Biochemist: A phenylalanine sits in a loop at the tail of our target, a PH domain-containing protein from leotiomyceta. How does the 87-residue minibinder meet it?

Target: MDLFHALIRTHHITSRKKVAHLRKAAGQLNCYALLRSGGCPGIMYCKGSEEAVKGWVSTVQRLRYKDFHLASKPALIETKSARFSDPAGLFEVETVKEFAAAMEKRGLSRWWQQAMGFS

Starting binder: GKSRKEIMDFIFYELYIFLEEKMGKEGKLAVKLLLMGEDIILKNFGKKPDKVMEMIKKELKKYMSEEKQKLFDEFIKELKEKVKKLQ

Co-folded model of the target and the binder:
Amino acid sequence: MDLFHALIRTHHITSRKKVAHLRKAAGQLNCYALLRSGGCPGIMYCKGSEEAVKGWVSTVQRLRYKDFHLASKPALIETKSARFSDPAGLFEVETVKEFAAAMEKRGLSRWWQQAMGFS
Amino acid sequence: GKSRKEIMDFIFYELYIFLEEKMGKEGKLAVKLLLMGEDIILKNFGKKPDKVMEMIKKELKKYMSEEKQKLFDEFIKELKEKVKKLQ
Repeated sequence: MDLFHALIRTHHITSRKKVAHLRKAAGQLNCYALLRSGGCPGIMYCKGSEEAVKGWVSTVQRLRYKDFHLASKPALIETKSARFSDPAGLFEVETVKEFAAAMEKRGLSRWWQQAMGFS
Repeated sequence: GKSRKEIMDFIFYELYIFLEEKMGKEGKLAVKLLLMGEDIILKNFGKKPDKVMEMIKKELKKYMSEEKQKLFDEFIKELKEKVKKLQ
């Protein structure tokens, strides 16, 4: 199965109601979502089928997070290491360092850093 | 006024956007150092906004050309004024 992913940056992710809505959406769309929600900027990673990832992005957009920016639009994951199996659902980390470790584990360090403007 | 947490989040976000948008290649390394080091910065310098902004200015200027250092100095000066209004 071809997997897609996307990266979203926001000002922050603090609304518990919006996060609960996103958790429900991740389950319904059957996608993996990882949020850095402990400060600014807020960062959201999503992985799943093309339809699921596009649906996730639309859902986030409709929630009207401040300074919503699609840092990487939905794209096919082409690297072998990025096929790492992840469960459907929503997961949160507090720090950018923790988010970076999660991306490194999946072989995505270069990809997400370029999307965020690090390299 | 804003809480200490809100003020720190404001500082890191304003720095992130400035470095990402205005500093070119030098901004890329600076953004990485800023965001990857956030927890260490807050742990070691407490939650005093002026100390955090001065430490960030001092550390990140090391990786900038003289021209970019001047731009960064002006930005930090403006950022301090904005932070003062939040307190």

Structural biologist: The binder's second helix gathers around that residue, F118, while its first lies across target R9 and the G38 to P41 loop. Every structure and binding effect here is computed rather than measured. Edits are made to the parent, the best binder so far, and carry forward only if they improve on it.

Biochemist: Is Y16L/V31F harmful or helpful to the complex?

Structural biologist: Very harmful, by prediction. In helix 1, leucine keeps target P41 but loses tyrosine's hydrogen bonds to R9 and the M116 backbone. In helix 2, position 31 still meets target F118. Losing the tyrosine may matter, but neither edit is isolated.

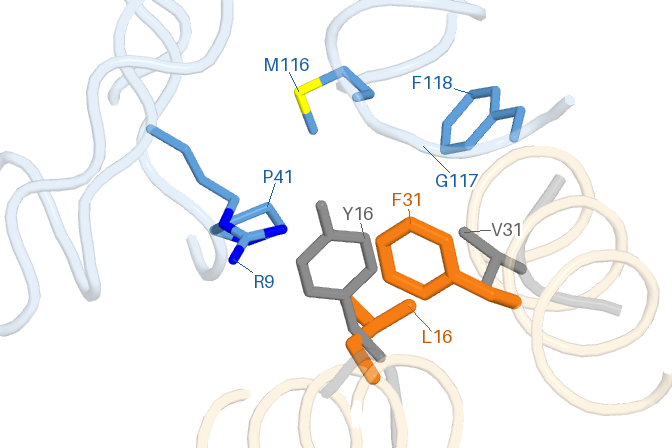
Y16L/V31F near target R9, P41, M116 and F118, with old side chains gray, new ones orange and target residues blue. In every panel, a dashed line is a polar contact in that particular model; a bond that most other predictions lack is treated as absent in the text.

Biochemist: Judge the I17D variant: does predicted binding drop?

Structural biologist: Yes, steeply. Binder I17 only grazes target R9, and the variant cannot be placed reliably. Aspartate might weaken helix 1, though the contacts offer no explanation.

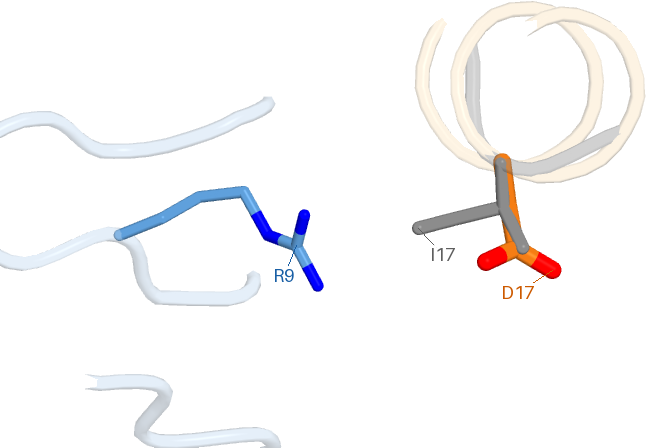
I17D laid onto the parent's pose, beside target R9.

Biochemist: Does D9N make this binder stickier?

Structural biologist: No, it is predicted to be far less sticky. Binder D9, in helix 1, rests against target G39 and C40; with asparagine, the pose is uncertain. Their similar size suggests that charge or hydrogen bonding is involved.

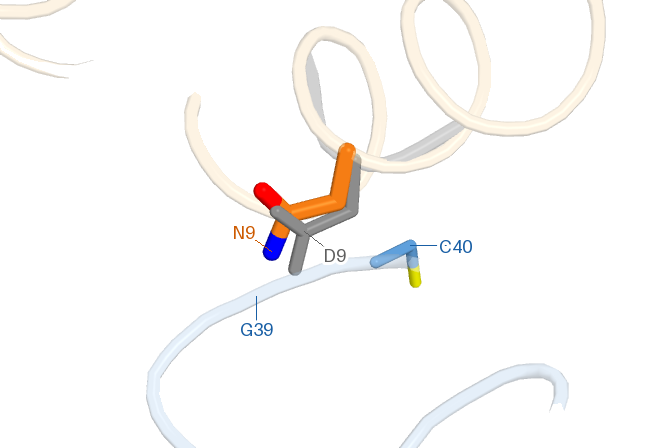
D9N laid onto the parent's pose, beside target G39 and C40.

Biochemist: How should K28T rank against the parent?

Structural biologist: Below it in predicted binding. Threonine touches target F118 and S119 from helix 2 just as lysine does, so the contacts leave the loss unexplained.

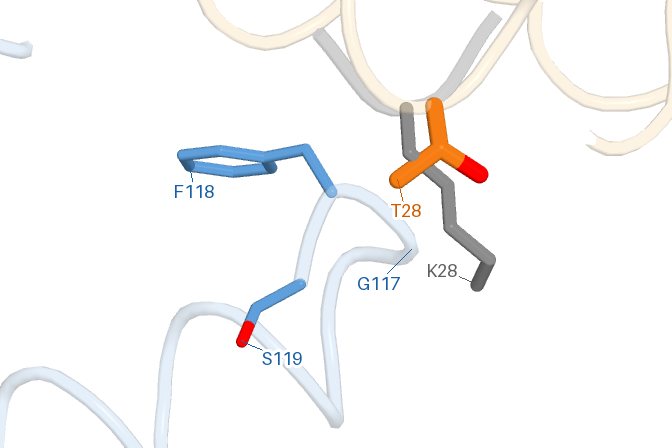
K28T beside target G117, F118 and S119.

Biochemist: Does K5Y/Y16I help or harm the complex?

Structural biologist: It harms the modelled complex greatly. In the parent, K5 hydrogen-bonds to the target's G38 backbone, and Y16 to its R9 and M116. Both helix 1 side chains are replaced, no dependable pose emerges, and either edit could be responsible.

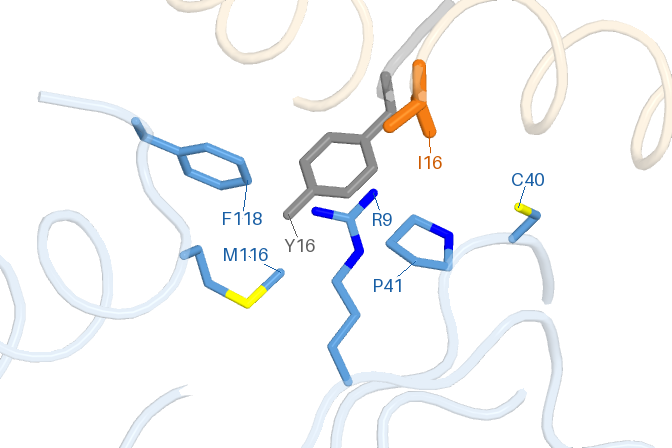
Y16I among target R9, P41, M116 and F118.

Biochemist: With K32I, does binding drop?

Structural biologist: Yes, the prediction falls. This helix 2 position keeps target F118 and adds Q113, but binder Y13 loses its packing against target D67, and binder Y16 lets go of target M116. A local gain seems to cost the other helix its fit.

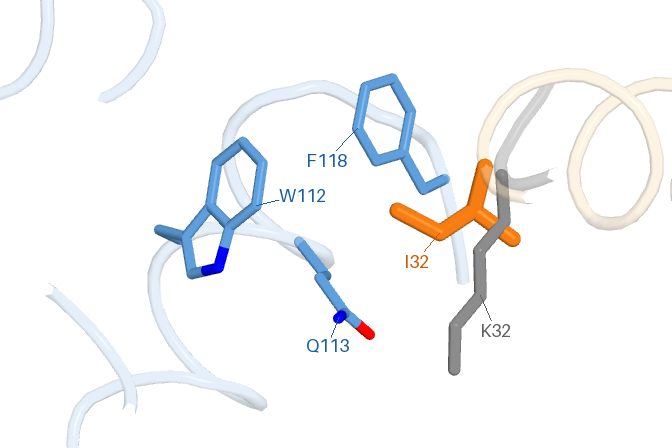
K32I beside target W112, Q113 and F118.

Biochemist: Is the binder stickier with K5E?

Structural biologist: No, much less sticky, as computed, and its placement is doubtful. Lysine donates a hydrogen bond to the target's G38 backbone, which glutamate cannot do; that may explain the loss.

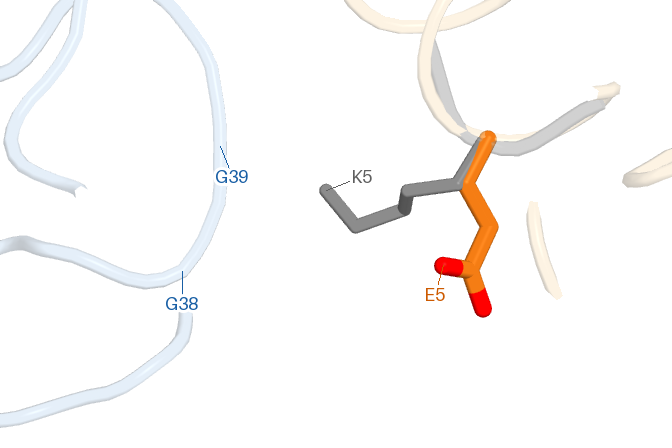
K5E laid onto the parent's pose, beside target G38 and G39.

Biochemist: Where does Y16F/E20Q rank?

Structural biologist: Above the parent in predicted binding, so both edits carry forward. F16 gives up tyrosine's hydrogen bonds but keeps a ring against target R9, P41 and M116. One helical turn along, E20 hardly reaches the target, whereas Q20 hydrogen-bonds to its M116 backbone. The amide may take over the hydroxyl's job, though the credit belongs to the pair.

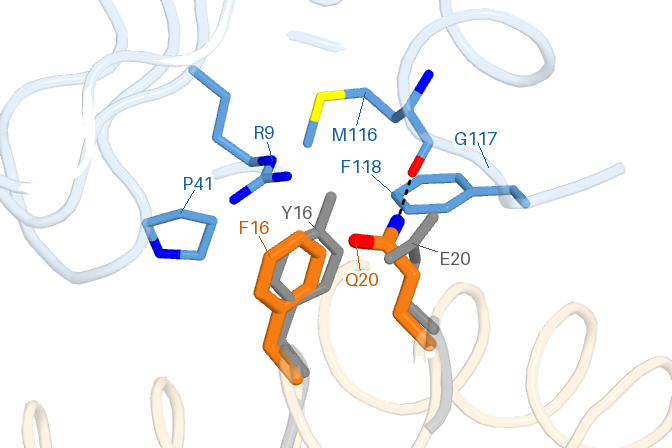
Y16F/E20Q beside target R9, P41 and M116.

Biochemist: Is V31L helpful or harmful?

Structural biologist: Harmful, in the prediction. Both side chains lean on target F118, so the contacts give no reason. Perhaps the smaller valine fits beside that ring more easily.

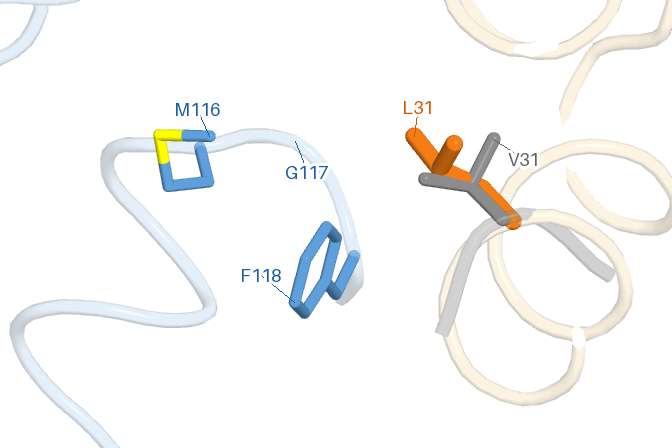
V31L beside target M116, G117 and F118.

Biochemist: Judge F16Y/V31L: does binding fall?

Structural biologist: Yes, predicted binding falls sharply. Y16 regains its hydrogen bonds to target R9 and M116, and L31 still meets target F118, but binder positions 16 and 35 both lose target P41. Since V31L alone costs less, the hydroxyl appears unwelcome in this setting.

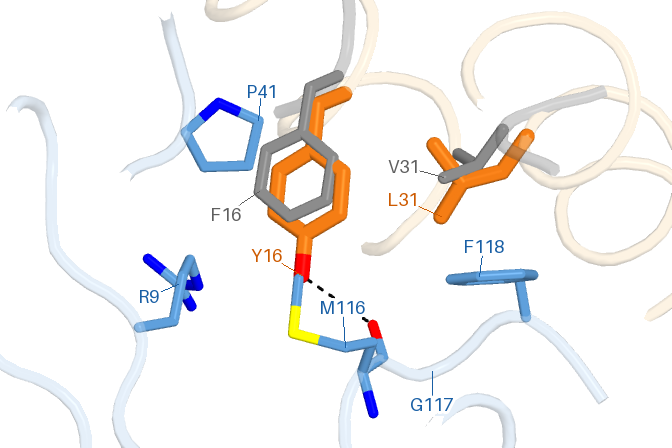
F16Y/V31L near target R9, P41, M116 and F118.

Biochemist: Does D9L give a stickier binder?

Structural biologist: No, it is expected to be far less sticky. Leucine touches target G39 as well as C40, but binder K5 loses its hydrogen bond to the target's G38 backbone. Extra nonpolar contact here apparently does not compensate.

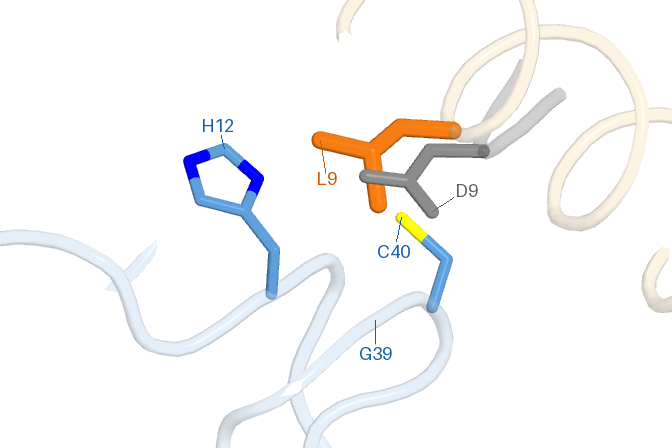
D9L beside target H12, G39 and C40.

Biochemist: How does D9K rank against the parent?

Structural biologist: Far above it in predicted binding, making it the new parent. Lysine touches target G39 instead of C40, and the pose shifts. Binder F12 gains target V96, while binder F16 and Q20 reach target F118 and binder K28 leaves it. The hydrogen bonds from binder K5 and Y13 to target G38 and D67 disappear. Asparagine and leucine also remove the negative charge, so I infer that lysine specifically favors this new seating.

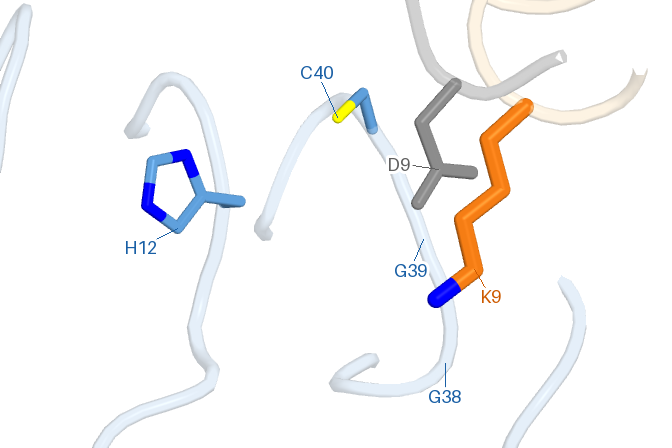
D9K beside target H12, G38, G39 and C40.

Biochemist: Is Y13I/F16M harmful or helpful?

Structural biologist: Severely harmful, by prediction. In the parent, Y13 covers target H11, C40 and P41, and F16 spans target R9, P41, M116 and F118. Without these helix 1 rings, no convincing pose appears. Broad, flat side chains probably suit this surface, though their separate roles are unresolved.

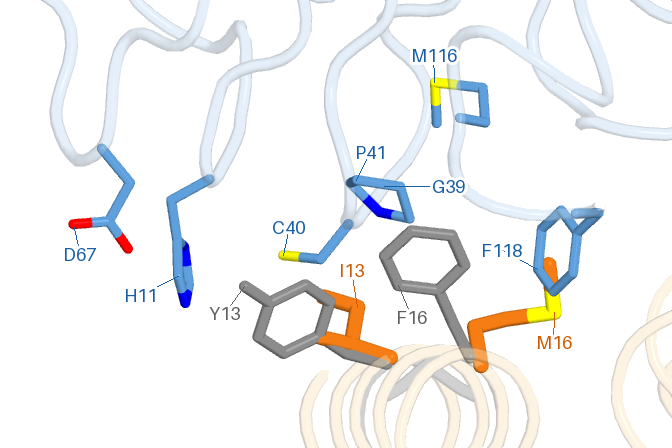
Y13I/F16M laid onto the parent's pose, near target H11, P41, M116 and F118.

Biochemist: Does binding drop with F12A/E38I?

Structural biologist: Yes, the computed drop is large. Binder position 12 trades target V96 for C40. In helix 2, isoleucine keeps target V96 but loses glutamate's salt bridge to R36 and hydrogen bonds to the V96 and K97 backbone. Binder Q20 also loses its bond to target M116. Either the missing ring or the missing carboxylate could account for it.

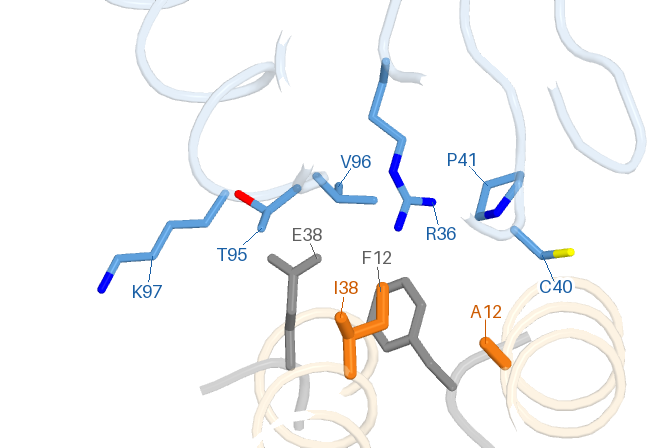
F12A/E38I near target R36, C40, V96 and K97.

Biochemist: Does L34K/E38R make the binder stickier?

Structural biologist: No, far less sticky in the prediction, with no trustworthy pose. Binder L34, against target F118, becomes charged, and the acidic partner of target R36 turns positive. Charge burial and repulsion are both plausible causes.

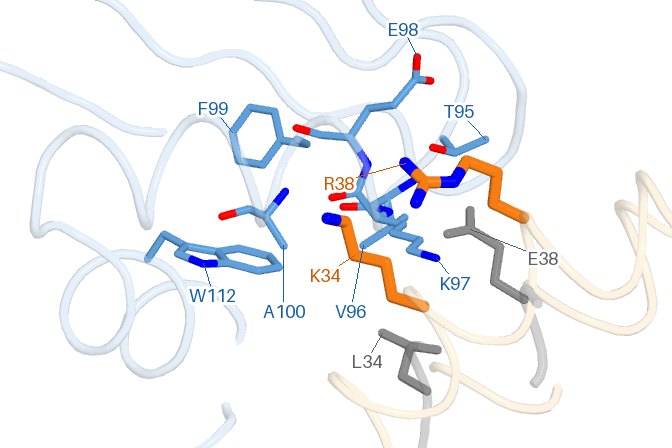
L34K/E38R laid onto the parent's pose, near target T95, V96, K97 and W112.

Biochemist: Where should F16I/K28M rank?

Structural biologist: Far below the parent in predicted binding, and its placement is unresolved. Binder K28 now only brushes target R110 and Q113, while F16 is central to the interface. I suspect the lost ring, but the edits come together.

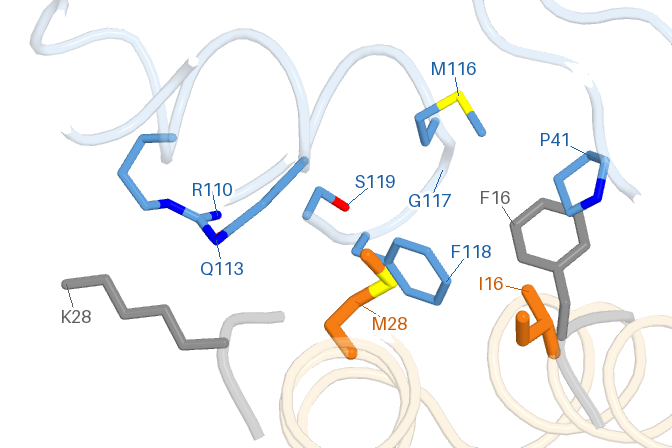
F16I/K28M laid onto the parent's pose, near target P41, Q113, M116 and F118.

Biochemist: Which design comes out best overall?

Structural biologist: The one carrying D9K/Y16F/E20Q. It is predicted to bind far better than the start, with a confidently modelled interface.

Final binder: GKSRKEIMKFIFYELFIFLQEKMGKEGKLAVKLLLMGEDIILKNFGKKPDKVMEMIKKELKKYMSEEKQKLFDEFIKELKEKVKKLQ

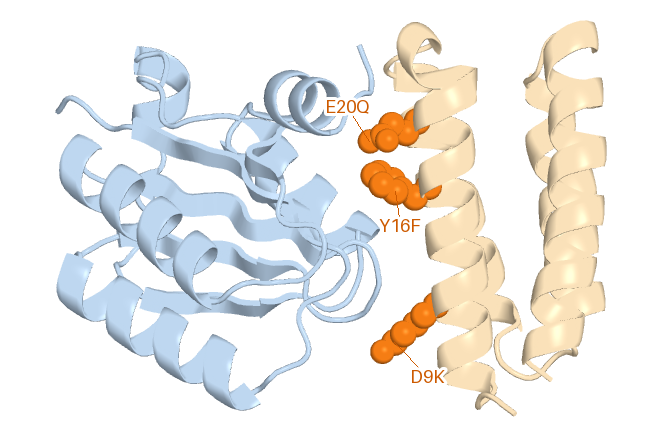
The final complex, target pale blue and binder pale orange, with the D9K/Y16F/E20Q side chains as orange spheres.

Biochemist: So what does this target want from a binder?

Structural biologist: The predictions favor nonpolar packing around target F118, supplied by binder F16, A30, V31 and L34. Along helix 1, they favor aromatic rings: F12 against target V96, and Y13 and F16 around target P41. Lysine is preferred at binder position 9, beside target G39. The favored polar partners are an amide at binder 20 for the target's M116 backbone, and a carboxylate at binder 38 for target R36 and the V96 and K97 backbone.

They disfavor asparagine or leucine at binder 9 and extra bulk at 31. Variants that remove the helix 1 rings or put positive charges at 34 and 38 also fare poorly, though that evidence comes from paired edits. In the starting pose, acids at 5 or 17, K28T and K32I all lower predicted binding. Judge any new contact by what happens to the fit of both helices.